# Antibody Fv variants against a CheW-like domain-containing protein

The target was a CheW-like domain-containing protein from Gemmatimonadota.

Target sequence: MGESGGARVVVCRVGGNRFALPVVAVREVVTSGIKARIPGAPAAVTGVVNLRGTLLTVISGAVLVGGAEPGLGGWLVVLAAFEGRVGIEVEEVEDIQIAEASEGVALLDVESLIRPLLAVGAAKG

Starting Fv, with heavy and light chains each numbered sequentially: VH: QVQLQQSGAELARPGASVKLSCKASGYTFTSYDINWVKQRTGQGLEWIGEILPAEDYTYYNEKFKGKATLTADKSSSTAYMQLSSLTSEDSAVYFCTRGAVINGRDYFYFGYWGQGTLVTVSA VL: QAVVTQESALTTSPGETVTLTCRSSTGAESKLDKFNWVQEKPDHLFTGLIGGNTNRLPGVPARFSGSLIGDKAALTITGAQTEDEAIYFCALGGFKSAVFGGGTKLTVL

Co-folded model of the target and the binder:
Amino acid sequence: MGESGGARVVVCRVGGNRFALPVVAVREVVTSGIKARIPGAPAAVTGVVNLRGTLLTVISGAVLVGGAEPGLGGWLVVLAAFEGRVGIEVEEVEDIQIAEASEGVALLDVESLIRPLLAVGAAKG
Amino acid sequence: QVQLQQSGAELARPGASVKLSCKASGYTFTSYDINWVKQRTGQGLEWIGEILPAEDYTYYNEKFKGKATLTADKSSSTAYMQLSSLTSEDSAVYFCTRGAVINGRDYFYFGYWGQGTLVTVSA
Amino acid sequence: QAVVTQESALTTSPGETVTLTCRSSTGAESKLDKFNWVQEKPDHLFTGLIGGNTNRLPGVPARFSGSLIGDKAALTITGAQTEDEAIYFCALGGFKSAVFGGGTKLTVL
């Protein structure tokens, strides 16, 4: 076994880019559902999905990592933060890895990236 | 080599609590989770929960919330499970188990098992 | 939530190929949940065999293999041996939870 000091990570892929989230930051990973649009929302906010009775705001993973357009979906990474009401849509989710095995993959502070988006996109009737 | 050494058998009365231990050796304790599993005589296995020592996080089977409490002591490489408000339904053998790392991937395996701790609850 | 179902018992003979199956009746559509296989021999001797659906753990004999067939997992023993007589448990999990099947008792005669 290699030396490991650490946390497990979930590695996500969008548009040829990879990024990592600590396992503790991820509530669950499910297939993407049908989204309802939010008029006036920032481009990164692609809609709202109903997951077992809870409405989740969907954020494009592709836009979070610097893309101009929402990418292909497939999976919804539901975050532990924001009371479980925010998910990141990504193209693919790799198996859980130990942090050392994912060196060179950016570890995202998703709360800091997403919080400004929610403030700007405050819902309008 | 990976070893999980569990504490000895427990005999308890209804309503009491017991605390089981699982001492890990042969690997870096903080790099892997520890799972706990219940086996009653003549029955299958029930997953109780897991603890991630590096993050000090726990995840529980809903059935065992309020019954089991998982903790870990990094300095002694030991995981603990406390069972509270014991009833005869809690009489079982309890195992700790750890997954295996394959090519840097931390799959949720039940690869390495402790020897089990018998808990007997009787009046 | 999910119920994991296995055959209750199977019988095979030394040298034969036998396949045990494992099915989740309902489960999360999570990419991160995987099937696992564990062997129990007498006196509570548990040994992990397969994780991540198909990955054989270190030290597990090559005659054991894991596979996926649709929504089912399979454990195949190619060339069963008398010492393979045991109870085999399947579990579905890997992301913060797990569910065990009822186990398959394999008899090798």

All structures and outcomes described here were predicted computationally, and none was verified by measurement.

1. Should the binder carry heavy T28V, its affinity was predicted to fall. Neither threonine nor valine at this CDR-H1 position made lasting contact with the target, so the contacts did not explain the cost of trading a hydroxyl for a methyl group. The starting design remained the running best.

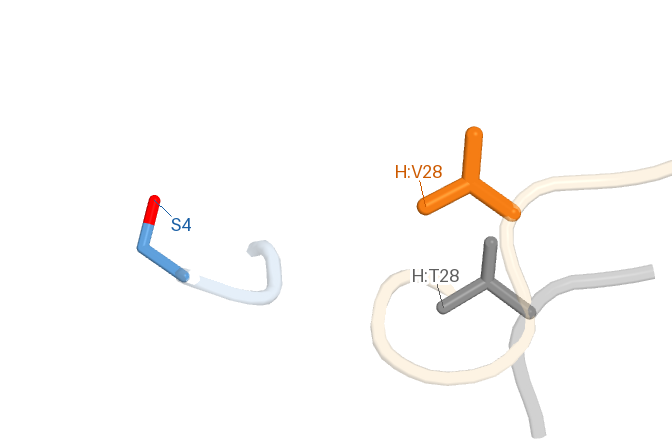
Heavy T28V near target S4, with the old side chain in gray, the new one in orange and the target in blue. In every panel, a dashed line is a polar contact in that particular model; the text counts only contacts that most of the models share.

2. Relative to the running best, light K96L made the predicted interaction far weaker. The CDR-L3 lysine had rested against target V23 and hydrogen-bonded to the backbone of target V23 and V26. With leucine, the binder could not be placed reliably. A likely reason was that exposed backbone carbonyls suit a positively charged side chain better than a hydrocarbon. Lysine was kept.

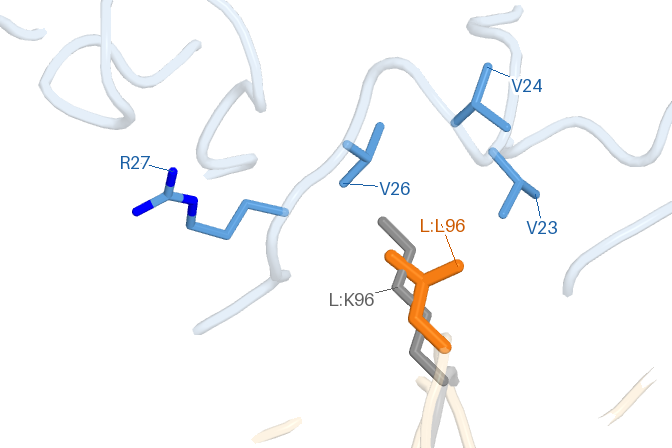
Light K96L with target V23, V24, V26 and R27.

3. Once heavy D33Y was introduced, the Fv was modelled as a weaker binder. The CDR-H1 aspartate had formed a salt bridge with target R8, whereas tyrosine only lay against it. The binder shifted: heavy I102 reached target I98, light G94 gained a backbone hydrogen bond to target R8, and light F95 left target R27. The ring may have been too bulky for the original arrangement, and the mutation was dropped.

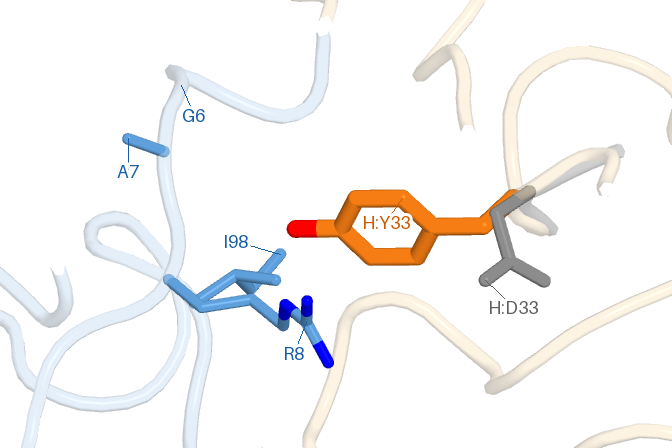
Heavy D33Y with target G6, A7, R8 and I98, the old binder overlaid on the new pose.

4. Summary for heavy E55M with light F95Y and K96F: a large predicted setback. Heavy E55 in CDR-H2 had touched target V24, light F95 in CDR-L3 had covered target V23, V26, R27 and I96, and light K96 had bonded to the nearby target backbone. No dependable complex emerged. The loss could not be assigned to one mutation, though a hydrophobic residue at light 96 echoed variant 2. None was kept.

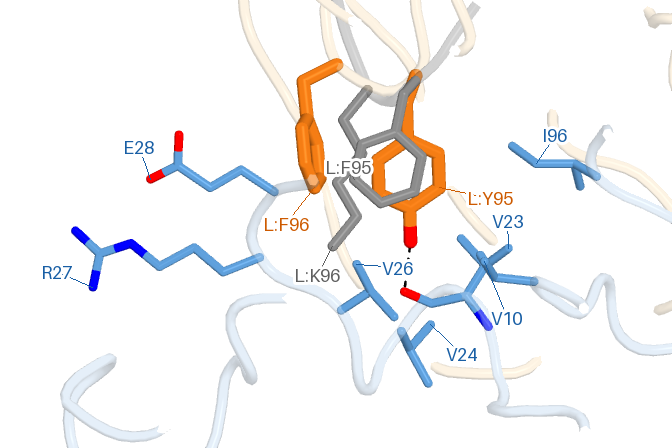
Light F95Y and K96F with target V10, V23, V24, V26, R27, E28 and I96.

5. Should the binder carry heavy D106Y, its affinity was expected to rise. The CDR-H3 aspartate had formed a salt bridge with target R8 and touched target I98, while tyrosine only grazed target I96 and Q97. These contacts did not readily explain the gain. Possibly target R8, also paired with heavy D33 and E50, had little need of another acid. This variant became the running best.

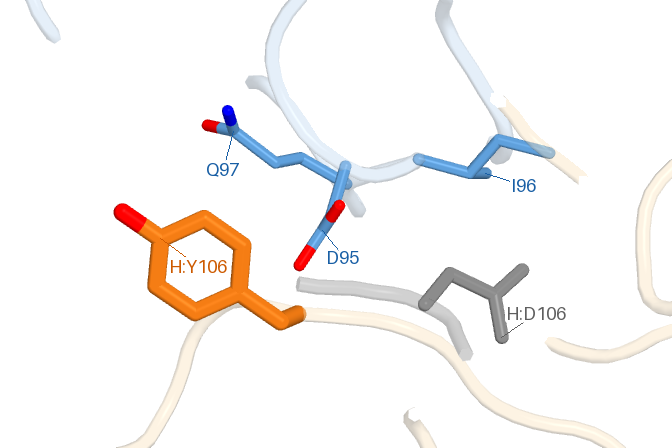
Heavy D106Y with target D95, I96 and Q97, the old binder overlaid on the new pose.

6. Relative to the running best, heavy Y32F and D33N with light F95L made the computed interaction stronger. In CDR-H1, heavy F32 settled against target E3, S4 and G5, where tyrosine had made no stable contact, and heavy N33 merely brushed target R8 in place of the salt bridge. Light L95 retained the hydrophobic target residues V23, V26 and I96 but released R27 and E28. Heavy S31 also gained a main-chain hydrogen bond with target G6, and heavy L52 and E55 met target R8 and A7, respectively. A better fit along the target's N-terminal segment may have helped, although no mutation could be credited alone. All three were carried forward.

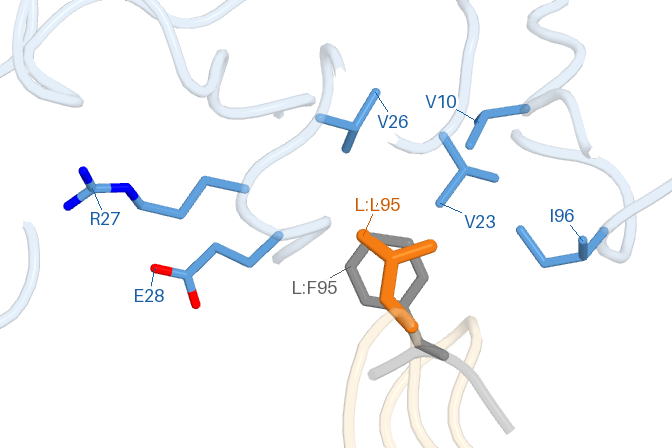
Light F95L with target V10, V23, V26, R27, E28 and I96.

7. Once heavy F32W, Y59F and Y107R were introduced, the Fv was predicted to bind more weakly. Heavy W32 kept the same target neighbours, and heavy F59 in CDR-H2 sat more fully on target V23 and V24. In CDR-H3, heavy R107 replaced the tyrosine's packing and hydrogen bond to target D95 with a salt bridge. However, heavy L52 lost target R8, and heavy E55 lost target A7 and its bond to the R8 backbone. Those losses perhaps outweighed the new charge pair, and the variant was set aside.

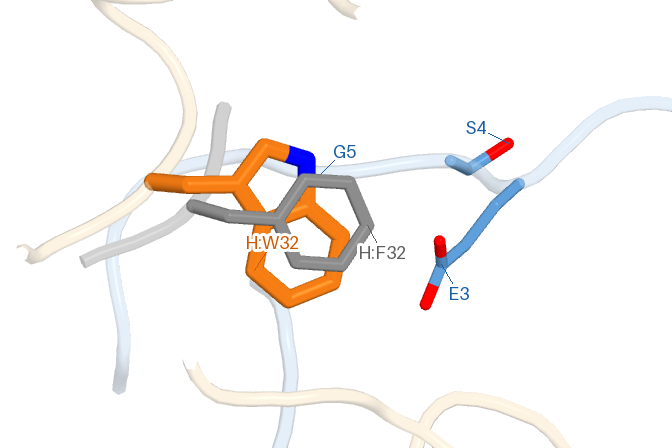
Heavy F32W with target E3, S4 and G5.

8. Summary for heavy E50M and Y107F with light K31D: a large setback in predicted binding. Heavy E50 in CDR-H2 had paired with target R8, and heavy Y107 had hydrogen-bonded to target D95. Light K31 in CDR-L1 had paired with target E92 while lying along target W75 and V93. The variant gave no trustworthy placement. Each mutation removed a polar partner, and aspartate might have repelled target E92, but the effects were not separable. The running best stood.

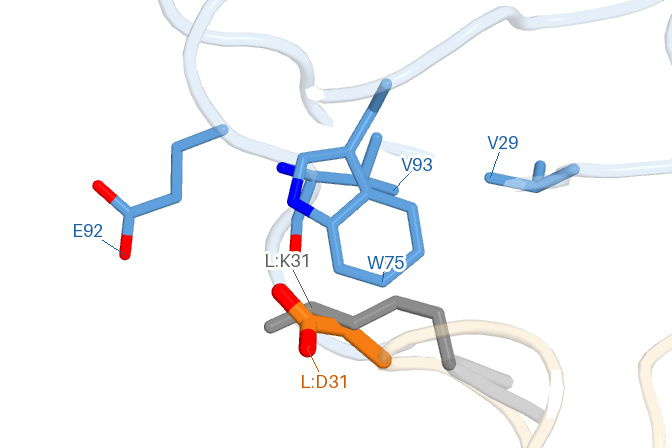
Light K31D with target V29, W75, E92 and V93.

9. Should the binder carry light E29G, its affinity was predicted to hold about steady. The CDR-L1 glutamate had no persistent target contact, and glycine only skimmed target W75, suggesting that this side chain contributed little. A salt bridge between heavy E55 and target R8 disappeared without evident cost. The mutation was not adopted.

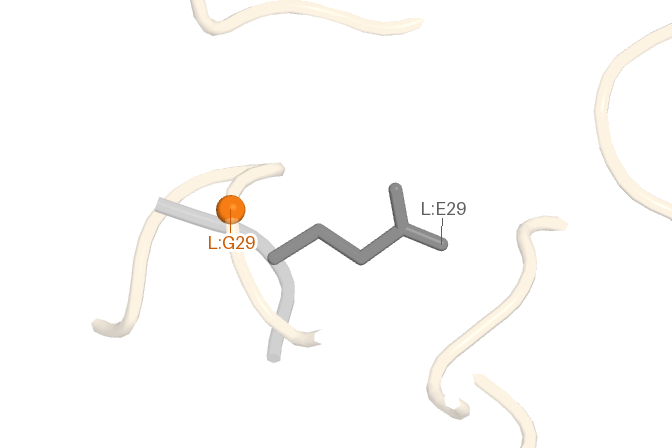
Light E29G, with no target residue close enough to draw.

10. Relative to the running best, heavy S31P and E50K with light L95V made the modelled interaction far weaker. Proline, which has no backbone NH, lost heavy S31's hydrogen bond with target G6, although it touched target G5 and G6 and made a backbone bond to target R8. Heavy K50 gave up the salt bridge to target R8, and the shorter light V95 reached only target V26. Heavy L52 and E55 also lost contacts around target A7 and R8. Reversing a charge beside that arginine plausibly contributed. All three mutations were discarded.

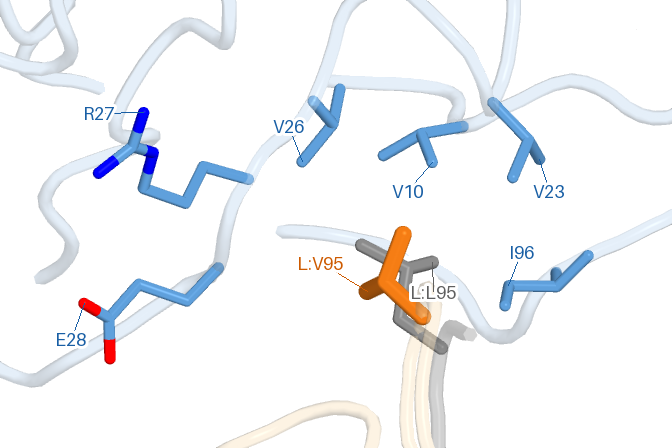
Light L95V with target V10, V23, V26, R27, E28 and I96.

11. Once heavy E50A, L52P and Y106R were introduced, the Fv became a far weaker binder in the prediction. Heavy A50 and P52 both lost target R8. Heavy Y106 had by then lain against target R8 and shared a main-chain hydrogen bond with target I96, whereas arginine scarcely reached target D95 and I96. Heavy Y107 took over the former tyrosine's contacts, but heavy E55 lost its bonds to target R8, heavy G104 lost its backbone bond with target I98, and heavy R105 approached the like-charged target R18. Stripping partners from target R8 probably contributed, and the variant was not retained.

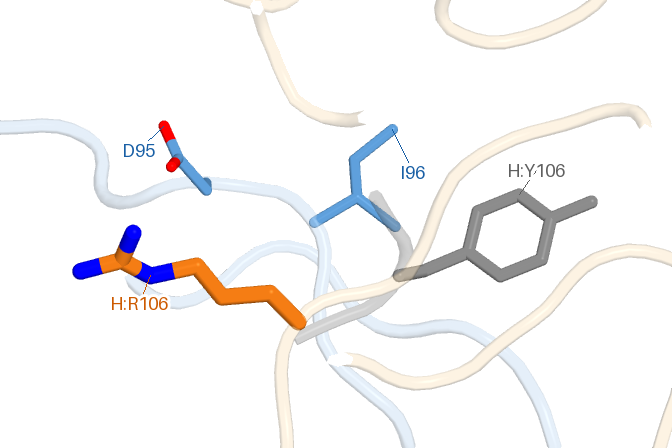
Heavy Y106R with target D95 and I96, the old binder overlaid on the new pose.

12. Summary for heavy S31F and F32L with light L95H: a predicted setback. Heavy F31 touched target G5 and G6 without serine's main-chain hydrogen bond, and heavy L32 left target E3, S4 and G5 for a glancing contact with target I98. Light H95 bonded to the backbone of target V26 and traded target V23 for R27. Heavy E55, G104 and R105 lost contacts with target A7, I98 and D95, respectively. A looser hold on the target's N-terminal segment was one possible cause. The running best was unchanged.

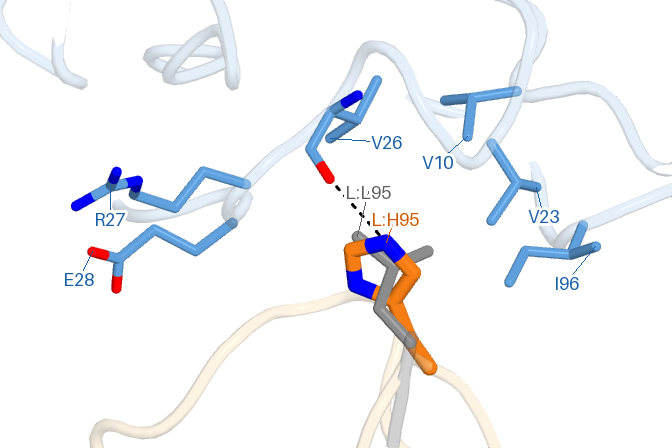
Light L95H with target V10, V23, V26, R27, E28 and I96.

13. Should the binder carry heavy P53I and Y109L with light K96R, its affinity was expected to rise. Heavy 53 in CDR-H2 and heavy 109 in CDR-H3 had no stable target contact before or after. Light R96 lay against target R27, giving up lysine's contact with target V23 and its backbone bonds to target V24 and V26. Heavy A54 gained target A7 and light G94 made a backbone hydrogen bond to target R8, while light L95 left target V23. Replacing proline may have let CDR-H2 adjust, and arginine preserved the positive charge, but neither effect was isolated. This variant became the running best.

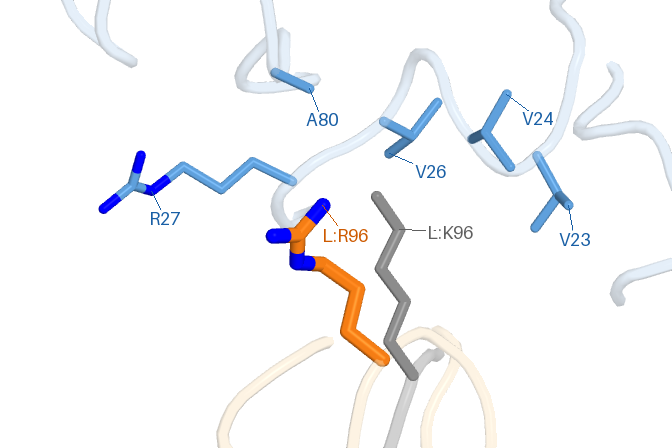
Light K96R with target V23, V24, V26, R27 and A80.

14. Relative to the running best, light S30T made the predicted interaction neither clearly stronger nor weaker. The CDR-L1 serine had hydrogen-bonded to the backbone of target V29, which threonine only brushed, so that bond seemed to matter little. Serine was kept.

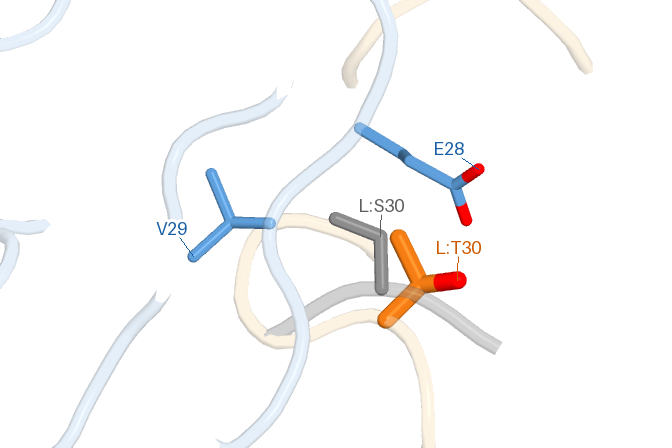
Light S30T with target E28 and V29.

The overall best was variant 13, predicted to be far better than the starting design. It carried heavy Y32F, D33N, P53I, D106Y and Y109L, with light F95L and K96R.

Final sequence: VH: QVQLQQSGAELARPGASVKLSCKASGYTFTSFNINWVKQRTGQGLEWIGEILIAEDYTYYNEKFKGKATLTADKSSSTAYMQLSSLTSEDSAVYFCTRGAVINGRYYFLFGYWGQGTLVTVSA VL: QAVVTQESALTTSPGETVTLTCRSSTGAESKLDKFNWVQEKPDHLFTGLIGGNTNRLPGVPARFSGSLIGDKAALTITGAQTEDEAIYFCALGGLRSAVFGGGTKLTVL

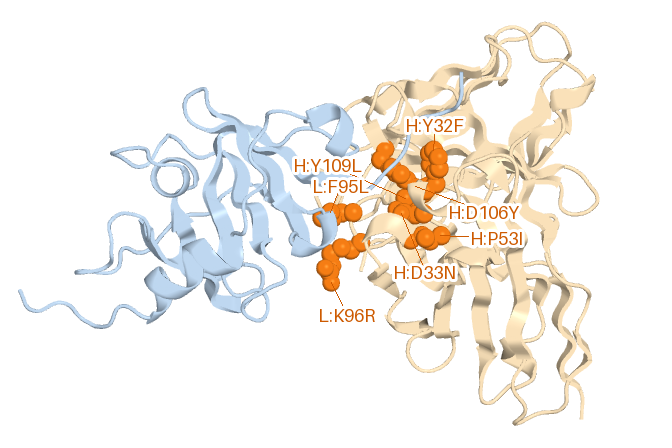
The whole final complex, with the target in pale blue, the binder in pale orange and side chains that differ from the start as orange spheres.

The predictions favored surrounding target R8 with an acid at heavy 50 and packing side chains, leucine at heavy 52 and tyrosine at heavy 106. Acids at heavy 33 and 106 were dispensable, whereas every variant replacing heavy E50 fared far worse, always alongside other mutations. The target's N-terminal segment was best matched by serine at heavy 31 and phenylalanine at heavy 32. Along target E94 to I98, the best design used backbone pairing from heavy G104 and Y106, a hydrogen bond from heavy Y107, and positive charges at heavy 105 and light 34.

Elsewhere on the light chain, the favored design placed lysine at light 31 beside target E92, leucines at light 32 (never varied) and light 95 on the hydrophobic surface around target I96, and a long, basic side chain at light 96. The clearest things to avoid were leucine at light 96, tyrosine at heavy 33 and, for unexplained reasons, valine at heavy 28. Less certainly, the predictions discouraged charge reversal at heavy 50 or light 31, and arginine at heavy 106 or 107.